User: What surface does this 71-residue minibinder cover on its target, the 8-oxo-dGTP diphosphatase from Parasutterella?

Target: MTKLTEVSVAVVFDGKGRFLMTSRPEGKVYAGYWEFPGGKIEPGETAEDAIRREMREELGAEIFDCKEVKTSVFTYPHATVHLHFIQCRLKSGAIKALEGQEFKFVTMEDLPEPILPATVPELEVVTACRL

Starting binder: SKEMMEARAKIQAALKEYQSVLVKRLAYLMSLDDPDEDTKKEIKSIHKQISIIIKLLVVLFKIKTYLINNQ

Co-folded model of the target and the binder:
Amino acid sequence: MTKLTEVSVAVVFDGKGRFLMTSRPEGKVYAGYWEFPGGKIEPGETAEDAIRREMREELGAEIFDCKEVKTSVFTYPHATVHLHFIQCRLKSGAIKALEGQEFKFVTMEDLPEPILPATVPELEVVTACRL
Amino acid sequence: SKEMMEARAKIQAALKEYQSVLVKRLAYLMSLDDPDEDTKKEIKSIHKQISIIIKLLVVLFKIKTYLINNQ
């Protein structure tokens, strides 16, 4: 049995009908693949706290109007991940790619390629979000 | 209508099943060290198929929304 990891994943809306995706930077496993922003929930954090921290660290950005819309469990060969999907709005201001990643504001009709395999089945979460 | 919604749901379920097959195959192929050209070609094909399936699922969602809002 592998370790259960709590992860927060954000669907961050720009207020213009688009949401944020980021690519994995060069030097990382699956470099160039697109995913939702997010990361591990640290001890003492809520899922929302984790997303606020990750958005600041990775993109220099603030978010608001956060609401959990779904959870799911994904099993890798060496890990089980409990995913918390948080709908958020992007606070005005510049986004900066602080960790060497790329980012885009996209729609379900105009998604970037390639998308990380684990992210593909989770894209439908966007249809559950209300903006 | 109830029949329209049920038919739409069956199509959605089938597309999700196919998506699952593609995602599993893709994850396996991406785990391989030093993939040959045939493997790289298959990976590209799967990405295109996934892109198409996502668009189809979006269309089905739009149909569902239309039927709920207008019937």

Model: It covers a largely nonpolar patch around the target's Pro117, Val120 and Leu123, bordered by Tyr30, Tyr33 and the acidic Glu109, Glu113 and Glu124. Two binder helices lie against it. All structures and outcomes here are computed predictions, plausible but untested by experiment.

User: The first step combines Ser51Gly, Ile54Thr and Lys55Asn in helix 2. Ser51 hydrogen-bonds to target Glu113, Ile54 rests on target Leu111 and Leu123, and Lys55 has no stable contact. Is this likely to hurt binding?

Model: Yes, it is predicted to hurt badly, and no reliable binding arrangement emerges. Lost contacts and a more flexible helix may both contribute.

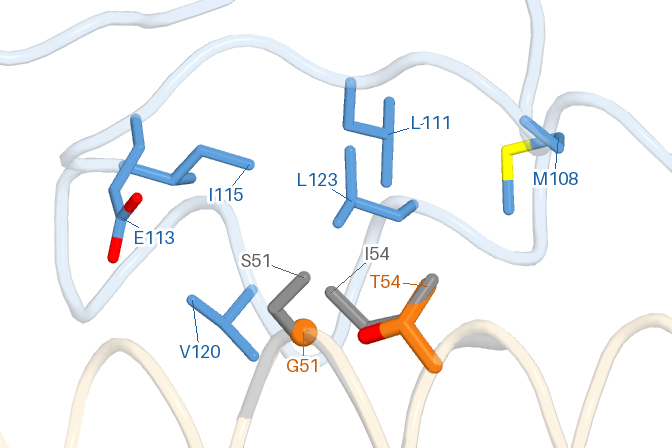
Ile54Thr and Ser51Gly, with old side chains gray, new ones orange and target residues blue, including Leu111, Glu113 and Leu123. Only one of the repeated predictions is pictured each time, with dashes for its possible hydrogen bonds; a bond that most other predictions lack is treated as absent in the text.

User: Val23, in helix 1, sits against target Pro117 and Val120. Which binds more strongly, Val23Phe or the starting design?

Model: The starting design, by a wide predicted margin. The variant cannot be placed with confidence, perhaps because the ring is too large for this spot.

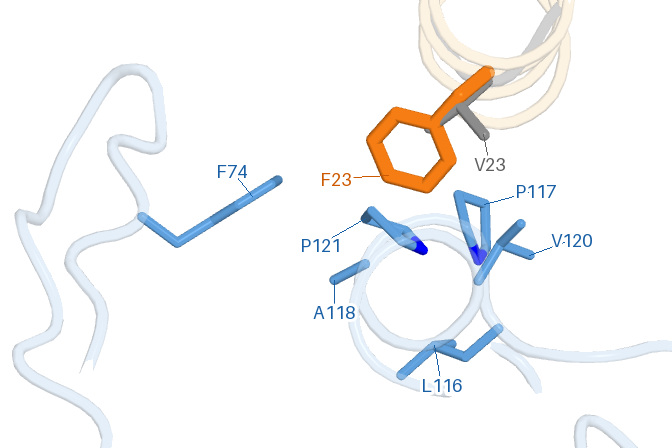
Val23Phe overlaid on the earlier pose, near target Phe74, Pro117 and Val120.

User: Gln12, in helix 1, has no lasting target contact. What's the binding outcome of Gln12His?

Model: A predicted improvement, so this becomes the working design. His12 hydrogen-bonds to target Glu124, which binder Leu57 now also touches, and binder Lys16 gains a hydrogen bond to the backbone of target Pro121. Together these probably secure this edge.

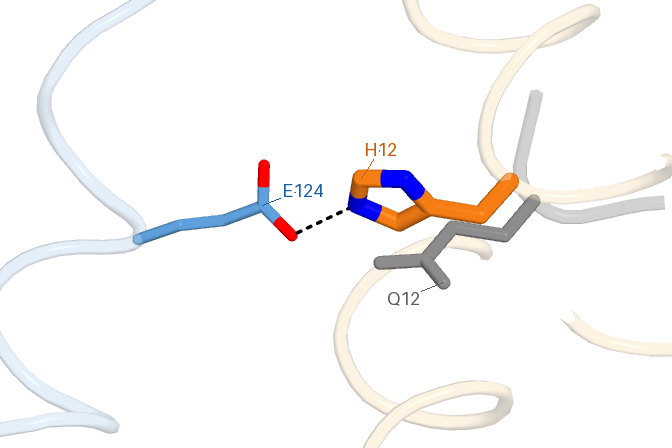
Gln12His beside target Glu124.

User: Which way does Ser51Lys shift affinity, given the serine's hydrogen bond to target Glu113?

Model: Neither way; predicted affinity is about unchanged, and Ser51 stays. Lysine lies against Glu113 and forms a salt bridge, apparently an even trade.

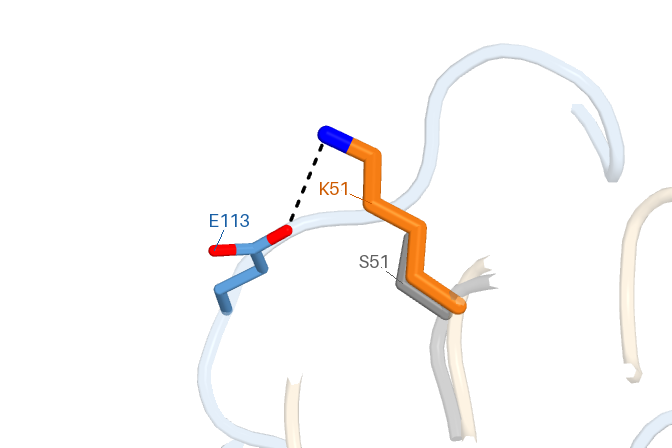
Ser51Lys beside target Glu113.

User: Leu57, in helix 2, leans on target Glu124. Is Leu57Asn likely to weaken the interaction?

Model: Yes, weaker binding is expected. Asparagine makes no steady contact, and binder Lys16 loses its backbone hydrogen bond, suggesting that leucine helps hold this region in place.

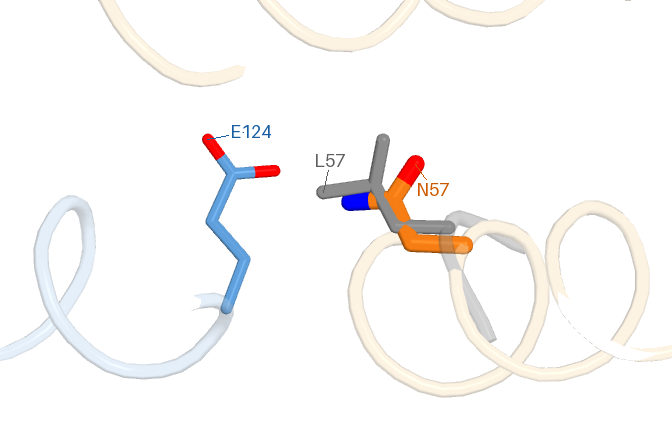
Leu57Asn beside target Glu124.

User: Met30, in helix 1, nestles among target Tyr30, Tyr33 and Pro117. How does Met30Leu rank against the working design?

Model: The variant is predicted to bind more strongly, and the mutation is carried forward. Leucine touches the same residues, so the contacts alone don't explain the gain; its less flexible side chain may cost less to immobilize.

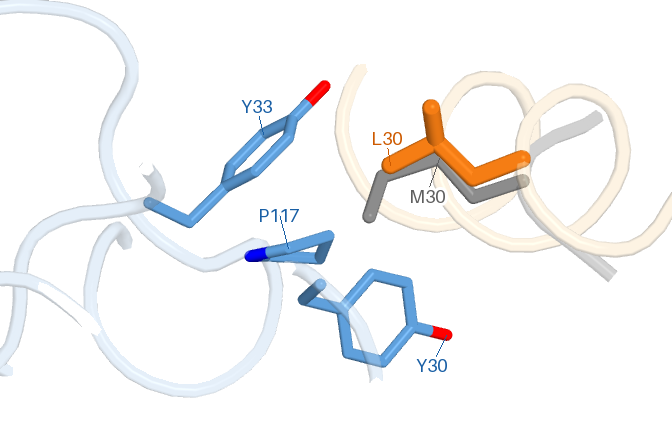
Met30Leu among target Tyr30, Tyr33 and Pro117.

User: Phe61, in helix 2, touches target Thr127. What comes of Phe61His?

Model: No meaningful shift in predicted binding, so Phe61 remains. Histidine keeps that contact, and binder Ala27 now meets target Tyr76. Either ring seems adequate here.

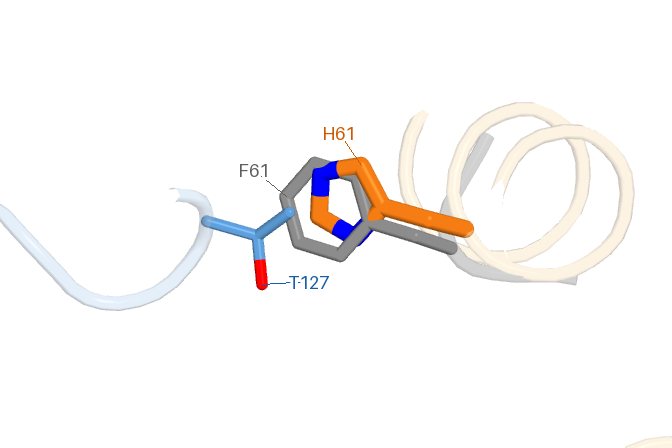
Phe61His beside target Thr127.

User: This step joins Leu26Phe, Leu30Phe and Ser51Asn. Both leucines touch target Pro117, Leu30 also meets target Tyr30 and Tyr33, and Ser51 bonds to target Glu113. Where does affinity move?

Model: Downward, by prediction. Phe26 reaches both tyrosines as well as Pro117, Phe30 loses Pro117, and Asn51 keeps the hydrogen bond. The new rings may crowd each other, though no mutation can be singled out.

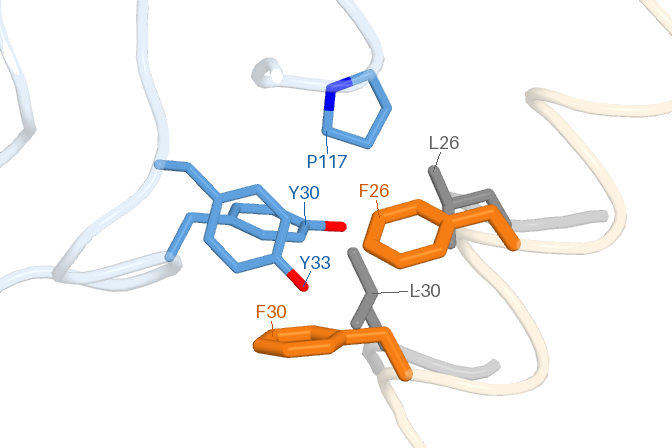
Leu30Phe and Leu26Phe among target Tyr30, Tyr33 and Pro117.

User: Would Leu30Arg, Ile43Leu and Ser51Ile together hurt? Leu30 sits by the target's tyrosines, Ile43 in helix 2 just grazes target Tyr33, and Ser51 bonds to target Glu113.

Model: Yes, severely, according to the prediction, which yields no trustworthy complex. Burying a charge and removing a hydrogen bond are both possible causes.

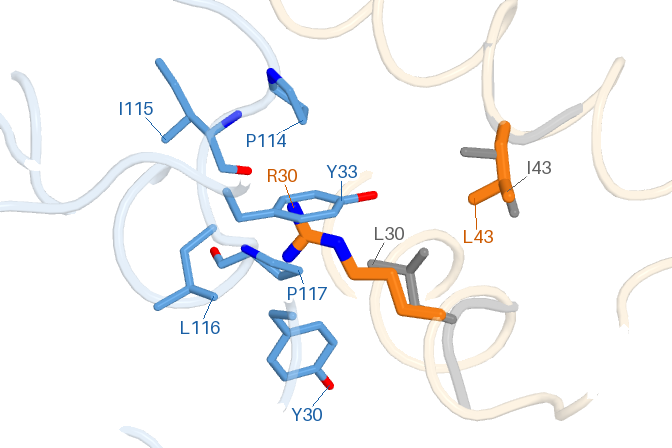
Leu30Arg and Ile43Leu overlaid on the earlier pose, near target Tyr30, Tyr33 and Pro117.

User: Lys16, in helix 1, forms a salt bridge with target Glu124 and bonds to the backbone of target Pro121. Which is stronger, Lys16Tyr or the working design?

Model: The working design is predicted to bind more strongly. Tyrosine keeps the backbone bond and touches both residues, but the salt bridge disappears, as does binder Leu57's contact. The positive charge probably matters.

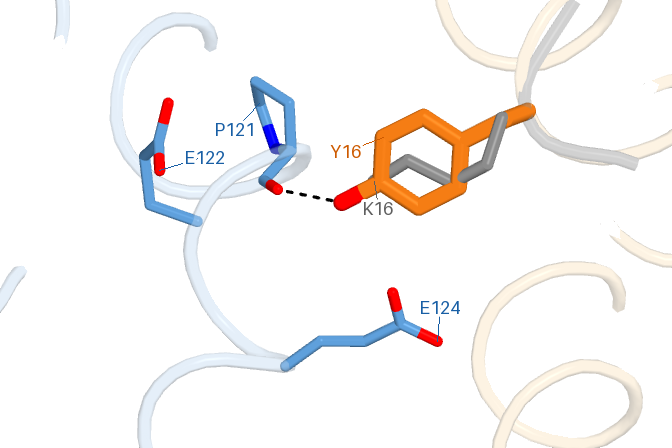
Lys16Tyr near target Pro121, Glu122 and Glu124.

User: Gln19, in helix 1, lies against target Val120. What does Gln19Arg do to binding?

Model: It brings a large predicted reduction. Arginine adds contact with target Pro121, but binder Lys16 loses its backbone bond and binder Leu57 leaves target Glu124. The longer, charged side chain may disturb its neighbours.

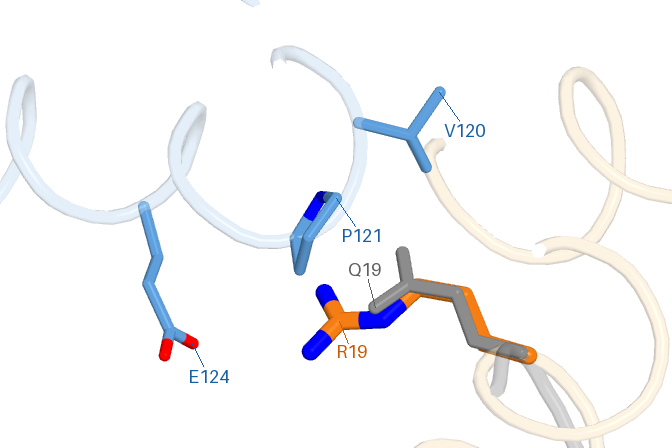
Gln19Arg near target Val120, Pro121 and Glu124.

User: Ile54 rests on target Leu111 and Leu123. In which direction does Ile54Tyr move affinity?

Model: Downward; affinity is expected to drop. Tyrosine keeps both contacts and adds target Met108, so lost contact is not the explanation. Its bulk or hydroxyl may suit this nonpolar patch poorly.

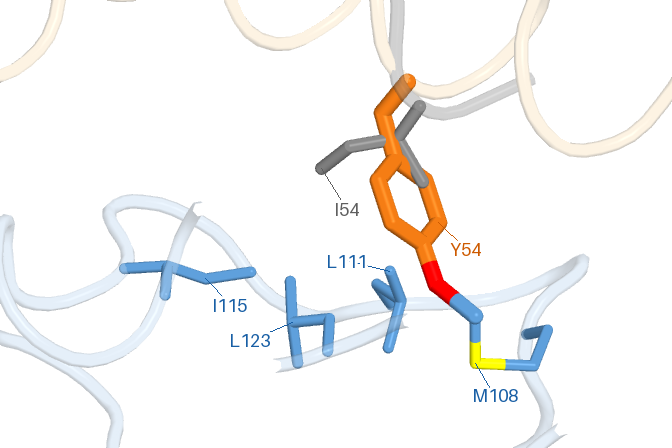
Ile54Tyr among target Met108, Leu111 and Leu123.

User: His47, in helix 2, hydrogen-bonds to target Tyr33 and lies against both it and target Pro114. Is His47Gln likely to do harm?

Model: No, predicted binding stays about the same, and His47 is retained. Glutamine preserves only the hydrogen bond, suggesting that the ring's packing is dispensable.

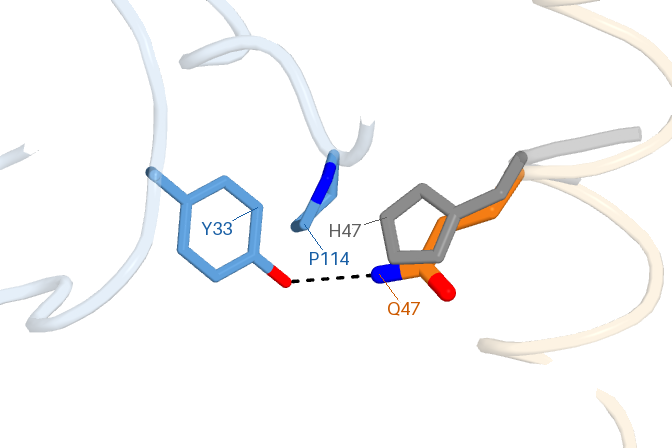
His47Gln beside target Tyr33 and Pro114.

User: Rank Gln19Tyr, Ile54Val and Phe61Leu, taken together, against the working design. On the target, they affect contacts with Val120, with Leu111 and Leu123, and with Thr127, respectively.

Model: The working design is predicted to be far stronger. The variant has no dependable placement; a ring at binder position 19 could interfere, but this step cannot separate the mutations.

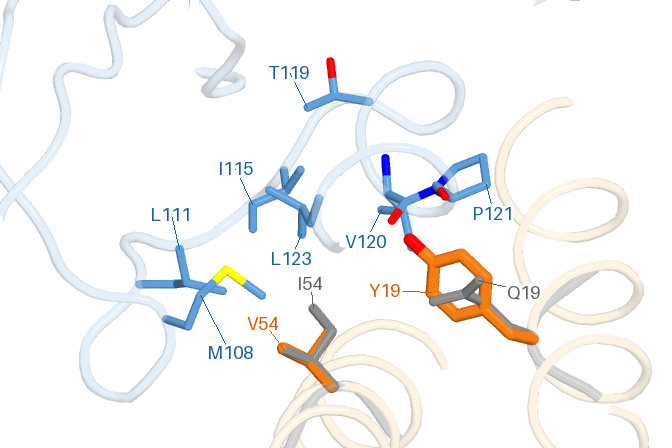
Ile54Val and Gln19Tyr overlaid on the earlier pose, near target Leu111, Val120 and Leu123.

User: What's the outcome of Leu30Tyr, Ile54Val and Leu57Asp? The old residues meet the target's tyrosine pair, its Leu111 and Leu123, and its Glu124, respectively.

Model: A steep fall in predicted binding, with no convincing bound arrangement. Aspartate may repel Glu124, while the other mutations may spoil nonpolar packing.

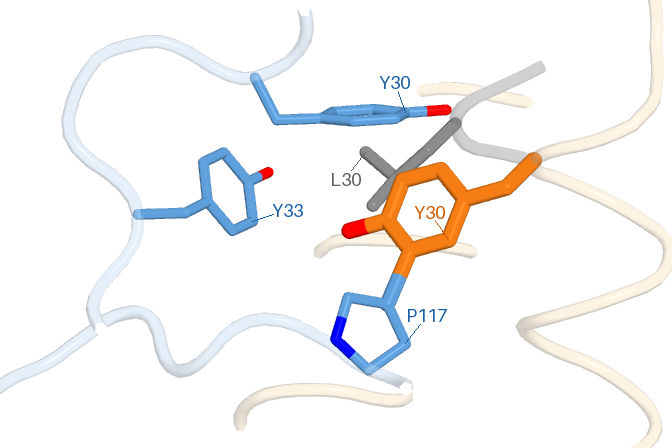
Binder Leu30Tyr near target Tyr30, Tyr33 and Pro117.

User: Predict the affinity shift for Gln19Ile, Ile43Met and Lys62His. Gln19 touches target Val120, Ile43 brushes target Tyr33, and Lys62 in helix 2 forms a salt bridge with target Glu109.

Model: Sharply downward, as modelled. Ile19 still touches Val120, Met43 has no stable partner, and His62 replaces the salt bridge with a hydrogen bond. Losing that charge pair or the glutamine could be responsible.

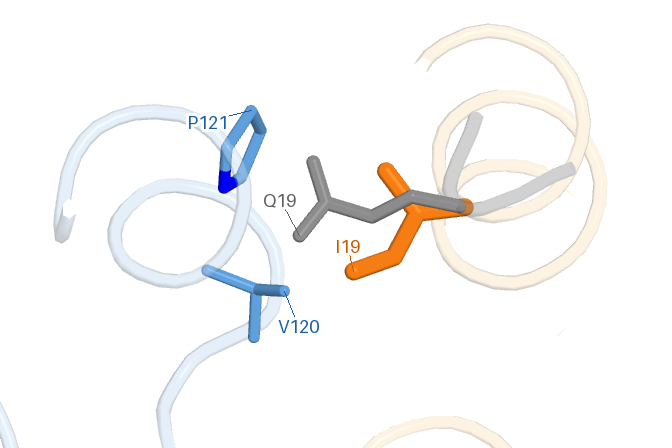
Gln19Ile beside target Val120 and Pro121.

User: Would Leu30Glu alone hurt, given leucine's place among target Tyr30, Tyr33 and Pro117?

Model: Yes, much weaker binding is predicted. Glutamate hydrogen-bonds to both tyrosines but loses Pro117. Those bonds probably cannot repay the cost of drawing a charge out of water.

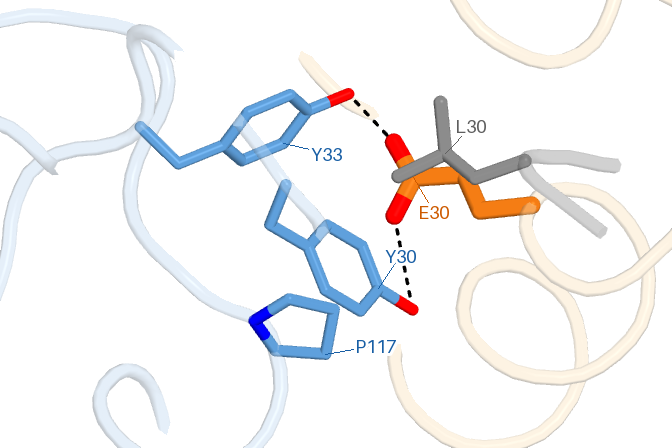
Leu30Glu among target Tyr30, Tyr33 and Pro117.

User: How does Gln19Phe, replacing the glutamine against target Val120, compare with the working design?

Model: The working design is expected to bind far more strongly. The variant's position is uncertain, and, as with arginine, there may be too little room.

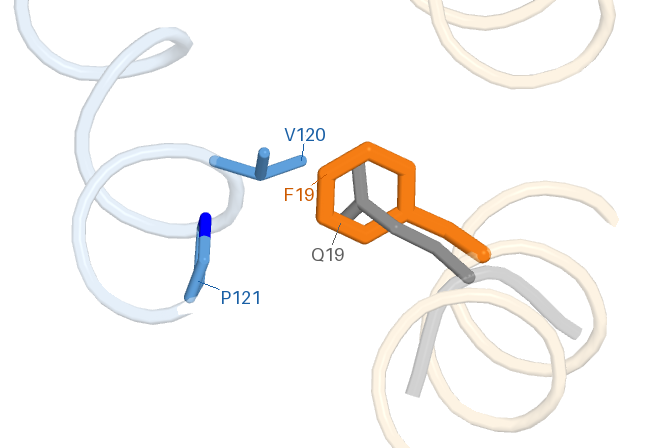
Gln19Phe beside target Val120 and Pro121.

User: What results from Arg8Glu, Ala14Glu and His47Asn? Arg8 and Ala14, in helix 1, have no regular target partners, while His47 meets target Tyr33 and Pro114.

Model: An improvement in predicted binding, and all three join the working design. Asn47 keeps just the hydrogen bond to Tyr33, and neither glutamate steadily touches the target. Binder Ala27 gains target Pro117, while binder Ile54 and Leu57 lose target Leu111 and Glu124, respectively. These contacts don't clearly explain the gain, and no single mutation can take the credit.

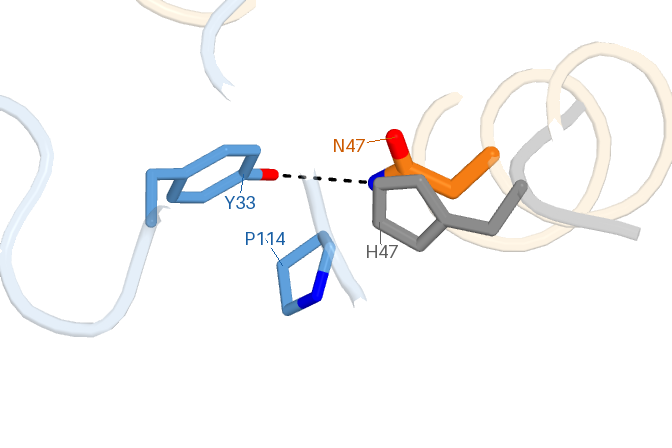
His47Asn beside target Tyr33 and Pro114.

User: Which design is best overall?

Model: The one carrying Arg8Glu, Gln12His, Ala14Glu, Met30Leu and His47Asn. It is predicted to bind far better than the start, with a confidently modelled interface.

Final binder: SKEMMEAEAKIHAELKEYQSVLVKRLAYLLSLDDPDEDTKKEIKSINKQISIIIKLLVVLFKIKTYLINNQ

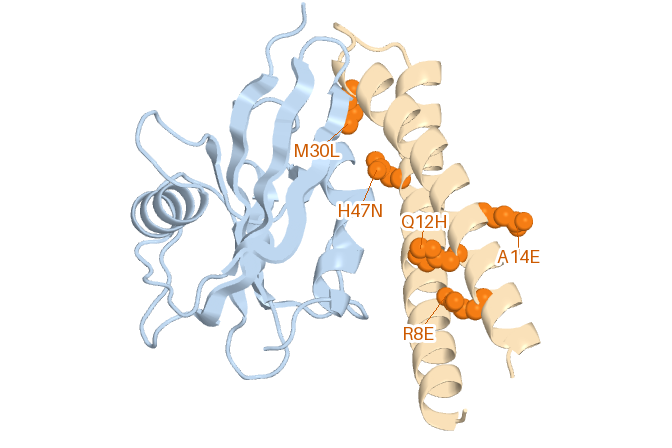
The final complex, with the target pale blue, the binder pale orange and side chains that differ from the start as orange spheres.

User: What does this target want from a binder?

Model: The predictions favor a nonpolar centre of modestly sized side chains: binder Val23, Leu26, Ala27, Ile50 and Ile54 over target Pro117, Val120 and Leu123, with binder Leu30 against the tyrosine pair. Binder Gln19 is best left in place against target Val120.

Around that centre they favor polar partners: binder His12 and Lys16 for target Glu124, and hydrogen-bonding side chains at binder positions 47 and 51 for target Tyr33 and Glu113. Binder Lys62 pairs with target Glu109, though its contribution is never isolated. Leucine is preferred to asparagine at binder position 57, while position 61 accepts phenylalanine or histidine.

In the binder, the predictions disfavor aromatic rings at 19, 23 and 54, arginine at 19, a charge at 30 and the loss of Lys16's salt bridge, even when the replacement touches more of the target.